Researcher: A lone tryptophan sits amid the leucines and alanines of a largely helical site on our target, a TraR/DksA family transcriptional regulator from an Anaerolineae bacterium.

The target sequence is: MNLAETLRFRHLLERERERARRQIARPLPTAMTSPQADALDCAADLSLWTIAQATHLAARRRLAQVEMALARLETGAYGICQRCGEPIDVARLEVLPAATLCVDCQRRVEREES

The starting two-helix minibinder is: DDKELIRQYEEHKKRMKANVLELKKDLEKAARRGDEARAKKIEAVIKLIFKTTKKLSKEQDQLIKELKNQ

Co-folded model of the target and the binder:
């Protein structure tokens, strides 16, 4: 991977890192719902909290993936499939800069998880 | 940090289950009174909770399990 590609992927990963950091920094509702007589009002608050929590957890997972990819970029290991050791296609990295698996290995992992 | 996030998630799950139980009790009361408008509203909310949160809760459980294994 040449210097121009390395700088490009570094910038993409830095953008993704900042996006994930902003999502994590959004306040989660830590206040419990007020003791309310109406269970319907509680249901609305609890449902919004569920969605916010899911978004927060997904952002934490994405941040961890991006930080690993940036560390691999610094060591020269970026773009190498962690399962088979083959290069990951540049086209795949352009869409998914934090990808750790090539297309074939990603398919295998998804079949094993289903 | 991660322990607090896990604790908050576990507490939230407990509250969701308790809230659904209270909604079901309120549904029974509305049905016994013949309050069809309220019964329909409560039933729709219970269905919406299951539709929107069941799949998300499975994904959240998996992510929380991954955090615990780190």
């Amino acid at each position: 991977m040449n210097l121009a590609e390395t700088l490009r992927f570094r910038h993409l990963l830095e953008r993704e890192r900042e996006r994930a950091r902003r999502q994590i920094a959004r306040p989660l509702p830590t206040a419990m719902t007020s003791p309310q007589a109406d269970a319907l009002d509680c249901a609305a608050d609890l449902s919004l909290w569920t969605i916010a929590q899911a978004t927060h957890l997904a952002a934490r997972r994405r941040l961890a993936q991006v930080e690993m990819a940036l560390a691999r970029l610094e060591t020269g290991a970026y773009g190498i499939c962690q399962r088979c050791g083959e290069p990951i296609d540049v086209a795949r990295l352009e869409v998914l800069p934090a990808a750790t698996l090539c297309v074939d290995c990603q398919r295998r992992v998804e079949r094993e998880e289903s | 940090d991660d322990k607090e996030l896990i604790r908050q998630y576990e507490e939230h799950k407990k509250r969701m289950k308790a809230n659904v139980l209270e909604l079901k009790k309120d549904l029974e009361k509305a049905a016994r009174r013949g309050d069809e408008a309220r019964a329909k509203k409560i039933e729709a909310v219970i269905k919406l909770i299951f539709k929107t949160t069941k799949k998300l809760s499975k994904e959240q459980d998996q992510l929380i399990k991954e955090l615990k294994n780190q």

Modeller: Every structure and outcome here is a computed prediction, with no laboratory measurement behind it.

Researcher: What does R15I+M16F+D26T+L67V do? Binder Arg15 and Met16 rest on target Leu46, and Arg15 also on Met32. Binder Asp26 grazes target Ala39, while Leu67 has no steady partner.

Modeller: It is predicted to be very harmful, leaving no reliable pose. Branched and aromatic side chains may fit poorly around target Leu46, but no substitution is isolated.

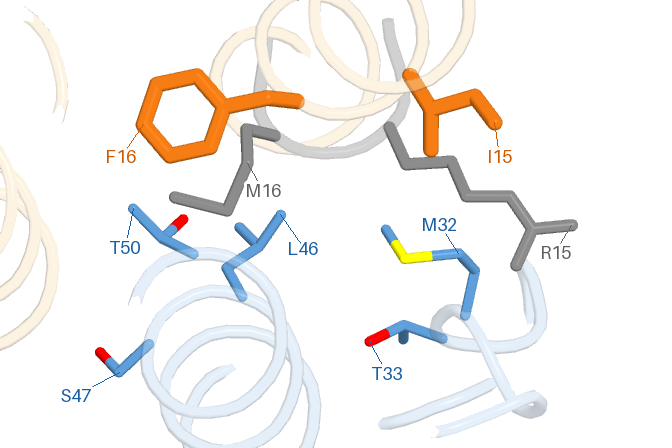
R15I and M16F near target Met32 and Leu46, with old side chains gray, new ones orange and target residues blue. Only one of the repeated predictions is pictured each time, with dashes for its possible hydrogen bonds; only those that persist from model to model count as bonds in the text.

Researcher: And H12V+R15Y? Binder His12 lies against target Leu46, Trp49 and Thr50, hydrogen-bonding to the threonine, with binder Arg15 on target Met32 and Leu46.

Modeller: The pair is predicted to be strongly deleterious, and the binder cannot be placed with confidence. Valine cannot make that hydrogen bond, and tyrosine lacks arginine's flexibility; either could matter.

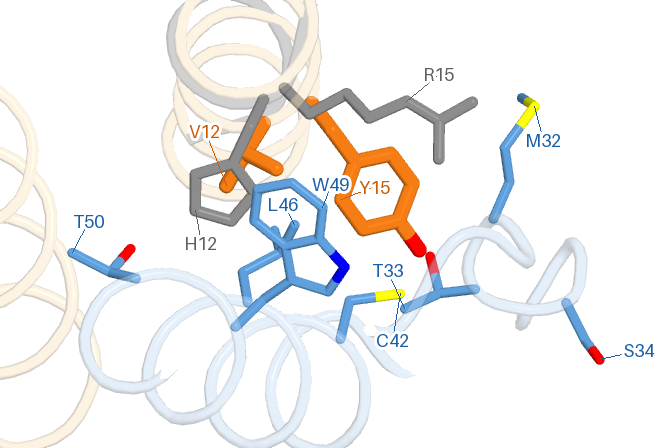
H12V and R15Y laid onto the earlier pose, near target Leu46, Trp49 and Thr50.

Researcher: What about R15P+I49K+L63D+E66A? Besides Arg15, this changes binder Leu63, which sits on target Leu57. Binder Ile49 skims target Ala43 and Ser47, and binder Glu66 skims target Arg61.

Modeller: These are predicted to be very harmful, with no dependable pose. Proline probably disrupts the first helix, and aspartate suits a leucine partner poorly.

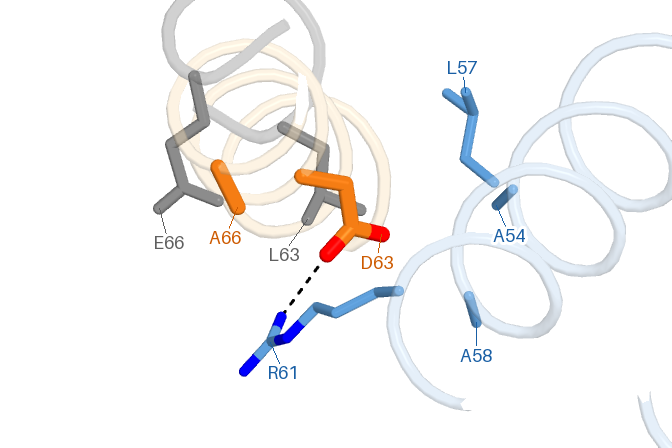
L63D and E66A near target Leu57 and Arg61.

Researcher: In L5A+K41Q, binder Leu5 starts against target His56 and Arg60, and binder Lys41 against target Leu40.

Modeller: That variant is predicted to be severely deleterious. No clear pose emerges, perhaps because shorter side chains give up nonpolar packing at both ends of the site.

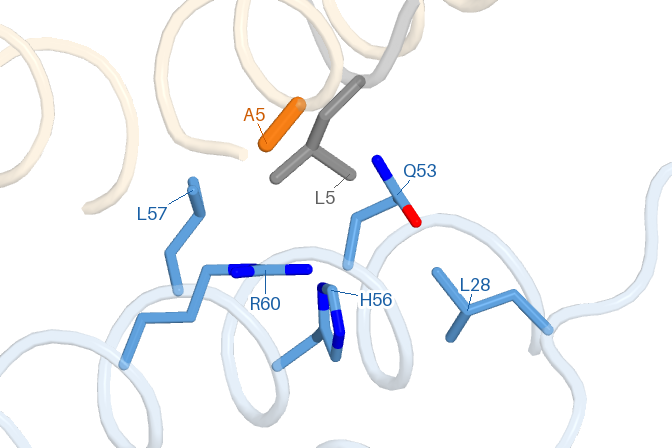
L5A near target His56, Leu57 and Arg60.

Researcher: How does D1S+E66V fare? Binder Asp1 has no lasting contact, and Glu66 only brushes target Arg61.

Modeller: It is predicted to be very helpful and becomes the best design so far. Binder Val66 packs against target Arg61, Ala64 and Gln65, while Ser1 stays free. Binder Lys65 gains a salt bridge to target Glu113, and binder Leu63 shifts from target Leu57 to Arg60. Valine's packing is the likelier cause, though serine may contribute.

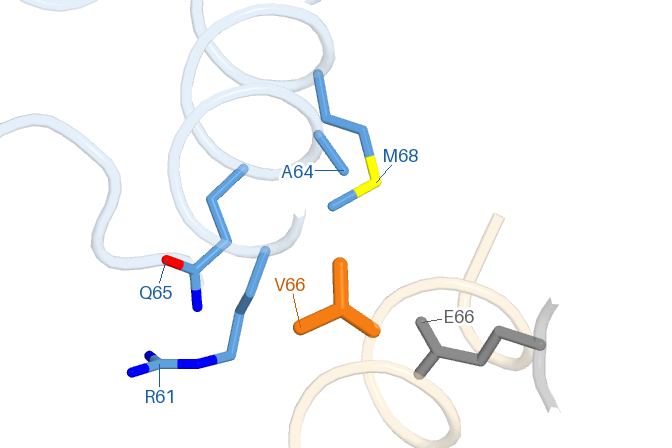
E66V near target Arg61, Ala64 and Gln65, with the old binder laid onto the new pose.

Researcher: From that design, consider L5E+H12R+K41E+E59K. Binder Leu5 meets target Arg60, His12 bonds to target Thr50, and Lys41 covers target Leu40. Binder Glu59 touches target Ala54 and Ala58 and forms a salt bridge with Arg61.

Modeller: The set is predicted to be highly deleterious, and no trustworthy pose remains. Among several possible causes, binder Lys59 would put a positive charge beside target Arg61.

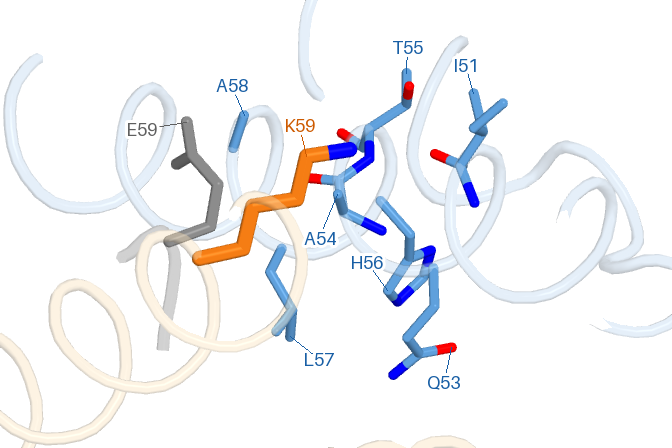
E59K laid onto the earlier pose, near target Ala54, Leu57 and Ala58.

Researcher: And Q8G+T53N+L63F+V66E? Binder Gln8 and Thr53 graze target Trp49 and Thr50, respectively. Binder Leu63 lies on target Arg60 and Arg61, and binder Val66 on target Arg61, Ala64 and Gln65.

Modeller: This is predicted to be very harmful. Binder Phe63 adds target Leu57, but binder Glu66 holds no steady contact, consistent with valine mattering there. Glycine may also weaken the first helix.

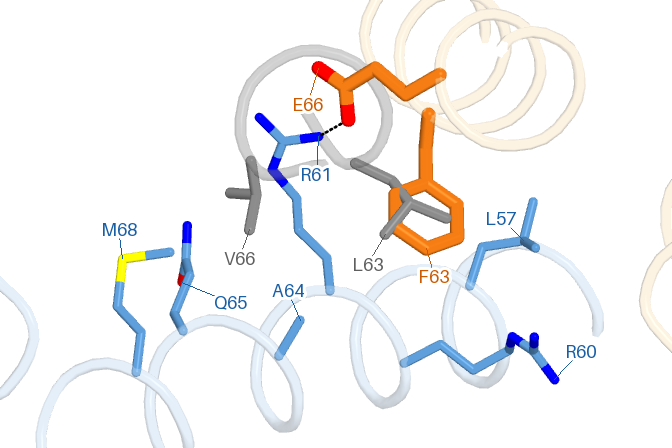
L63F and V66E near target Leu57, Arg61 and Gln65.

Researcher: What of R38P+K41R+L56M+E59A? Binder Arg38 brushes target Leu40, and Lys41 packs there. Binder Leu56 nestles among target Thr50, Gln53 and Ala54, and binder Glu59 pairs with target Arg61.

Modeller: Together they are predicted to be strongly deleterious, without a credible pose. A proline in the second helix and the loss of a salt-bridging acid are both plausible reasons.

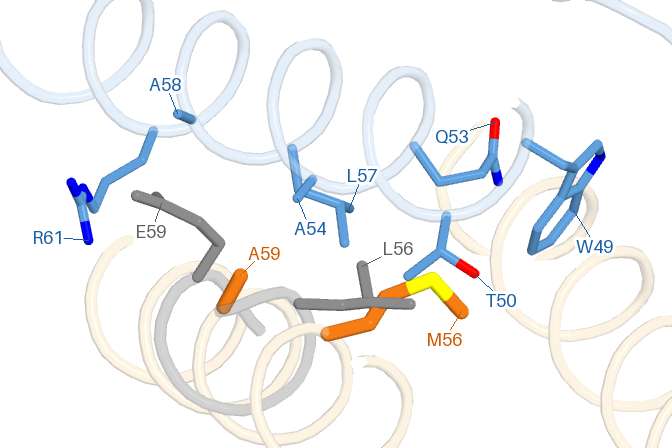
L56M and E59A near target Thr50, Ala54 and Arg61.

Researcher: With M16S+Q62E, binder Met16 starts on target Leu46, and binder Gln62 on target Arg61.

Modeller: The pair is predicted to be neutral and is not carried forward. Both new side chains only graze those partners, suggesting that neither contact is essential here.

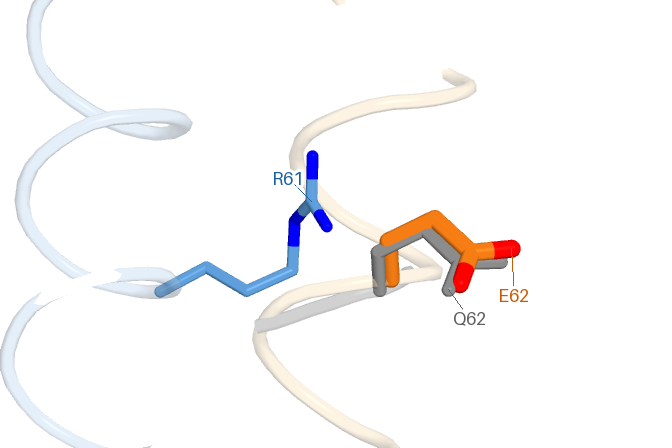
Q62E beside target Arg61.

Researcher: How about H12I+D26E+E59Q+Q60R? Binder His12 bonds to target Thr50, and binder Glu59 pairs with target Arg61. Binder Asp26 and Gln60 skim target Ala39 and Leu57, respectively.

Modeller: It is predicted to be harmful. Binder Ile12 packs against target Trp49, Thr50 and Gln53, and binder Gln59 against target Ala54 and Leu57. The hydrogen bond and salt bridge are gone, which may explain the decline.

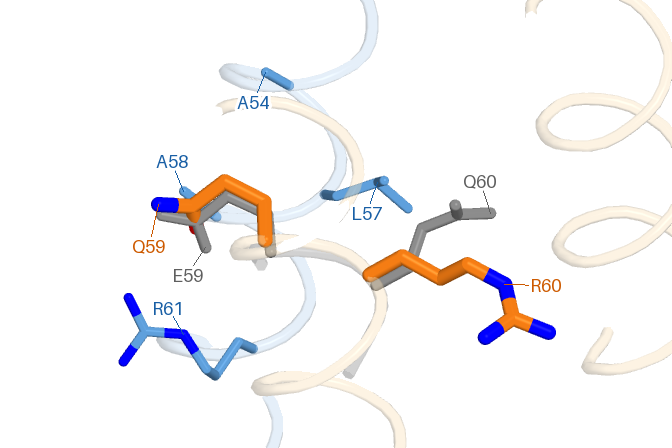
E59Q and Q60R near target Ala54, Leu57 and Arg61.

Researcher: And H12F+N19R+K41R+Q62E? Binder Asn19 hydrogen-bonds to the backbone of target Ala39, tucked against Cys42, Ala43 and Leu46. The other three touch target Trp49, Leu40 and Arg61, respectively.

Modeller: This combination is predicted to be very harmful, with no convincing pose. Arginine may be too large for the asparagine's niche, though the other substitutions could share the blame.

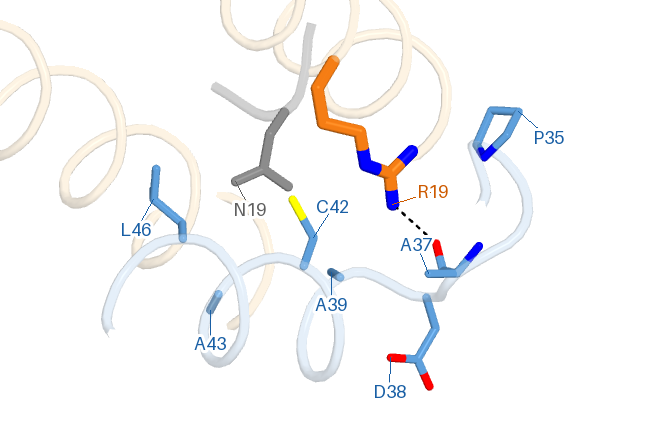
N19R near target Ala39, Cys42, Ala43 and Leu46.

Researcher: What does M16N+R38L+L48N+Q60F do? Binder Met16 rests on target Leu46, Arg38 and Gln60 brush target Leu40 and Leu57, respectively, and binder Leu48 has no steady partner.

Modeller: It is predicted to be beneficial and is now the best design so far. Binder Phe60 packs against target Leu57, and binder Leu63 returns there. The other new residues touch only lightly, and binder His12 and Ile42 lose their packing on target Leu46 and Leu40. Better burial of target Leu57 may account for the gain.

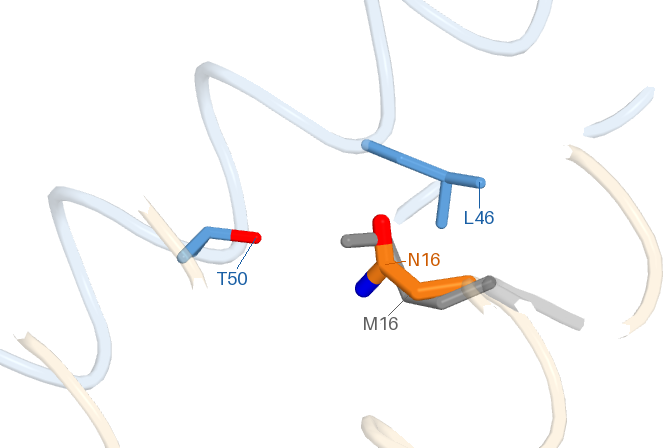
M16N near target Leu46 and Thr50.

Researcher: Building on that, what about L5H+E22D+Q62S+K65N? Binder Leu5 lies on target Arg60, and Glu22 skims target Ala39. Binder Gln62 hydrogen-bonds to target Arg61, and binder Lys65 pairs with target Glu113.

Modeller: The variant is predicted to be deleterious. Binder His5 meets target His56 instead, Ser62 hardly reaches target Arg61, and Asn65 loses the salt bridge. Shortening those two polar side chains probably contributes.

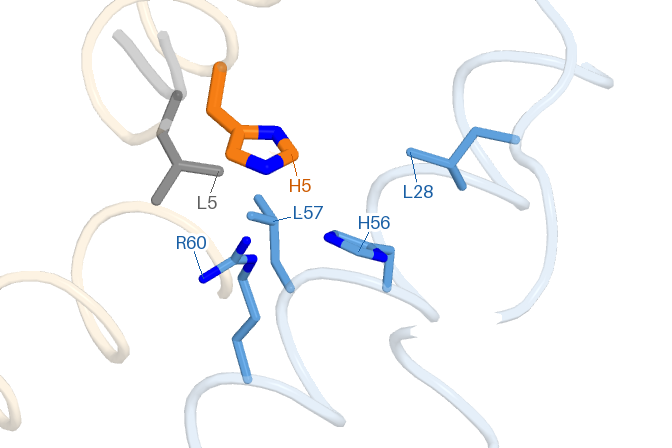
L5H near target His56 and Arg60.

Researcher: And E11M+L56Y? Binder Glu11 grazes target Trp49, while binder Leu56 sits among target Thr50, Gln53 and Ala54.

Modeller: These are predicted to be severely harmful, and the pose becomes uncertain. Tyrosine may overfill a space shaped for leucine.

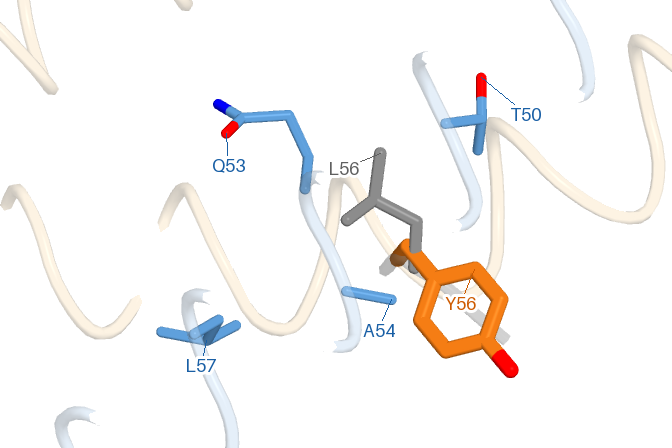
L56Y near target Thr50, Gln53 and Ala54.

Researcher: Take Q8M+T53S+L56I+F60M. Binder Gln8 and Thr53 brush target Gln53 and Thr50, respectively. Binder Leu56 packs against both and target Ala54, and binder Phe60 covers target Leu57.

Modeller: It is predicted to be strongly deleterious. Binder Met8 reaches target Leu28, and binder Ile56 trades target Ala54 for Leu57. Binder Met60 stays on target Leu57, but binder Leu63 leaves it. Shape may matter at position 56, though these contacts hardly explain so large a drop.

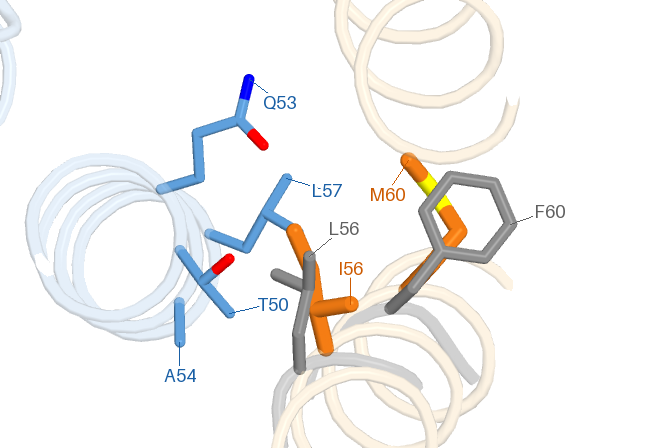
L56I and F60M near target Thr50, Ala54 and Leu57.

Researcher: What about E11W+L23V+I49Y+Q70I? Binder Glu11 and Ile49 skim target Trp49 and Ala43, respectively. Binder Leu23 lies on target Ala39 and Leu40, and binder Gln70 on target Met68.

Modeller: That is predicted to be very harmful, with no reliable placement. The large rings may crowd the interface, while valine may fall short of target Leu40.

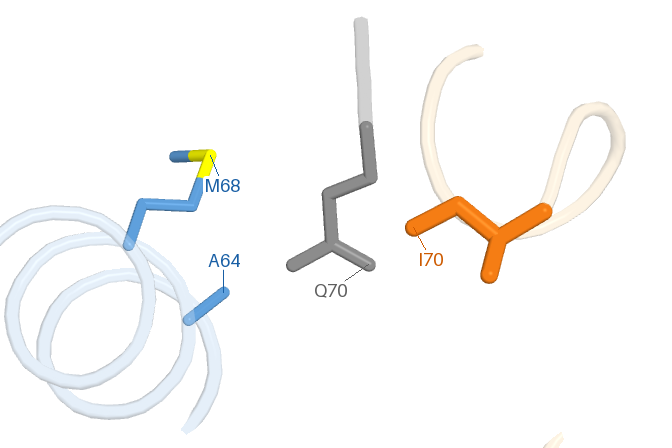
Q70I laid onto the earlier pose, near target Ala64 and Met68.

Researcher: Which design is best overall?

Modeller: The one carrying D1S+M16N+R38L+L48N+Q60F+E66V, predicted to be far better than the start, with a confidently modelled interface.

Its sequence is: SDKELIRQYEEHKKRNKANVLELKKDLEKAARRGDEALAKKIEAVIKNIFKTTKKLSKEFDQLIKVLKNQ

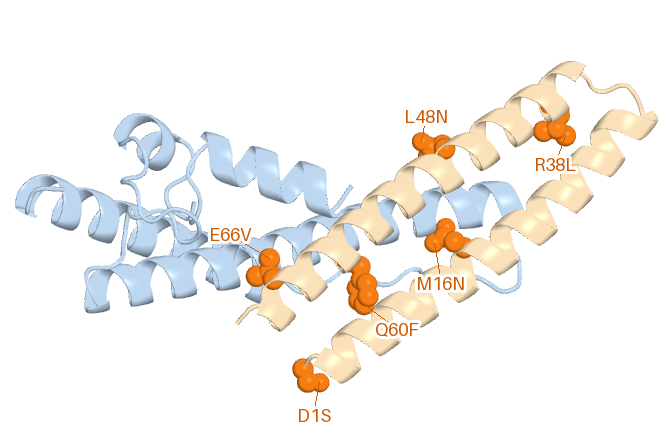
The final complex, with the target pale blue, the binder pale orange and side chains that differ from the start as orange spheres.

Researcher: What does this target want from a binder?

Modeller: The predictions favor nonpolar packing along its helical face: binder Leu23, Val45 and the stalk of Lys41 on target Leu40, binder Leu56 by target Ala54, and binder Phe60 and Leu63 on target Leu57. Binder Leu5 and Val66 lie along target Arg60 and Arg61, respectively.

They also favor well-placed polar groups: binder His12 and Arg15 at target Trp49, a compact Asn19 bonding to the backbone of target Ala39, an acid at binder position 59 for target Arg61, and Lys65 for target Glu113. Binder position 16 tolerates small polar residues.

They disfavor prolines within the helices, bulky replacements at binder positions 19 and 56, a shortened Leu5, and loss of the salt bridges. Since substitutions always come in groups, each single-position preference remains an inference.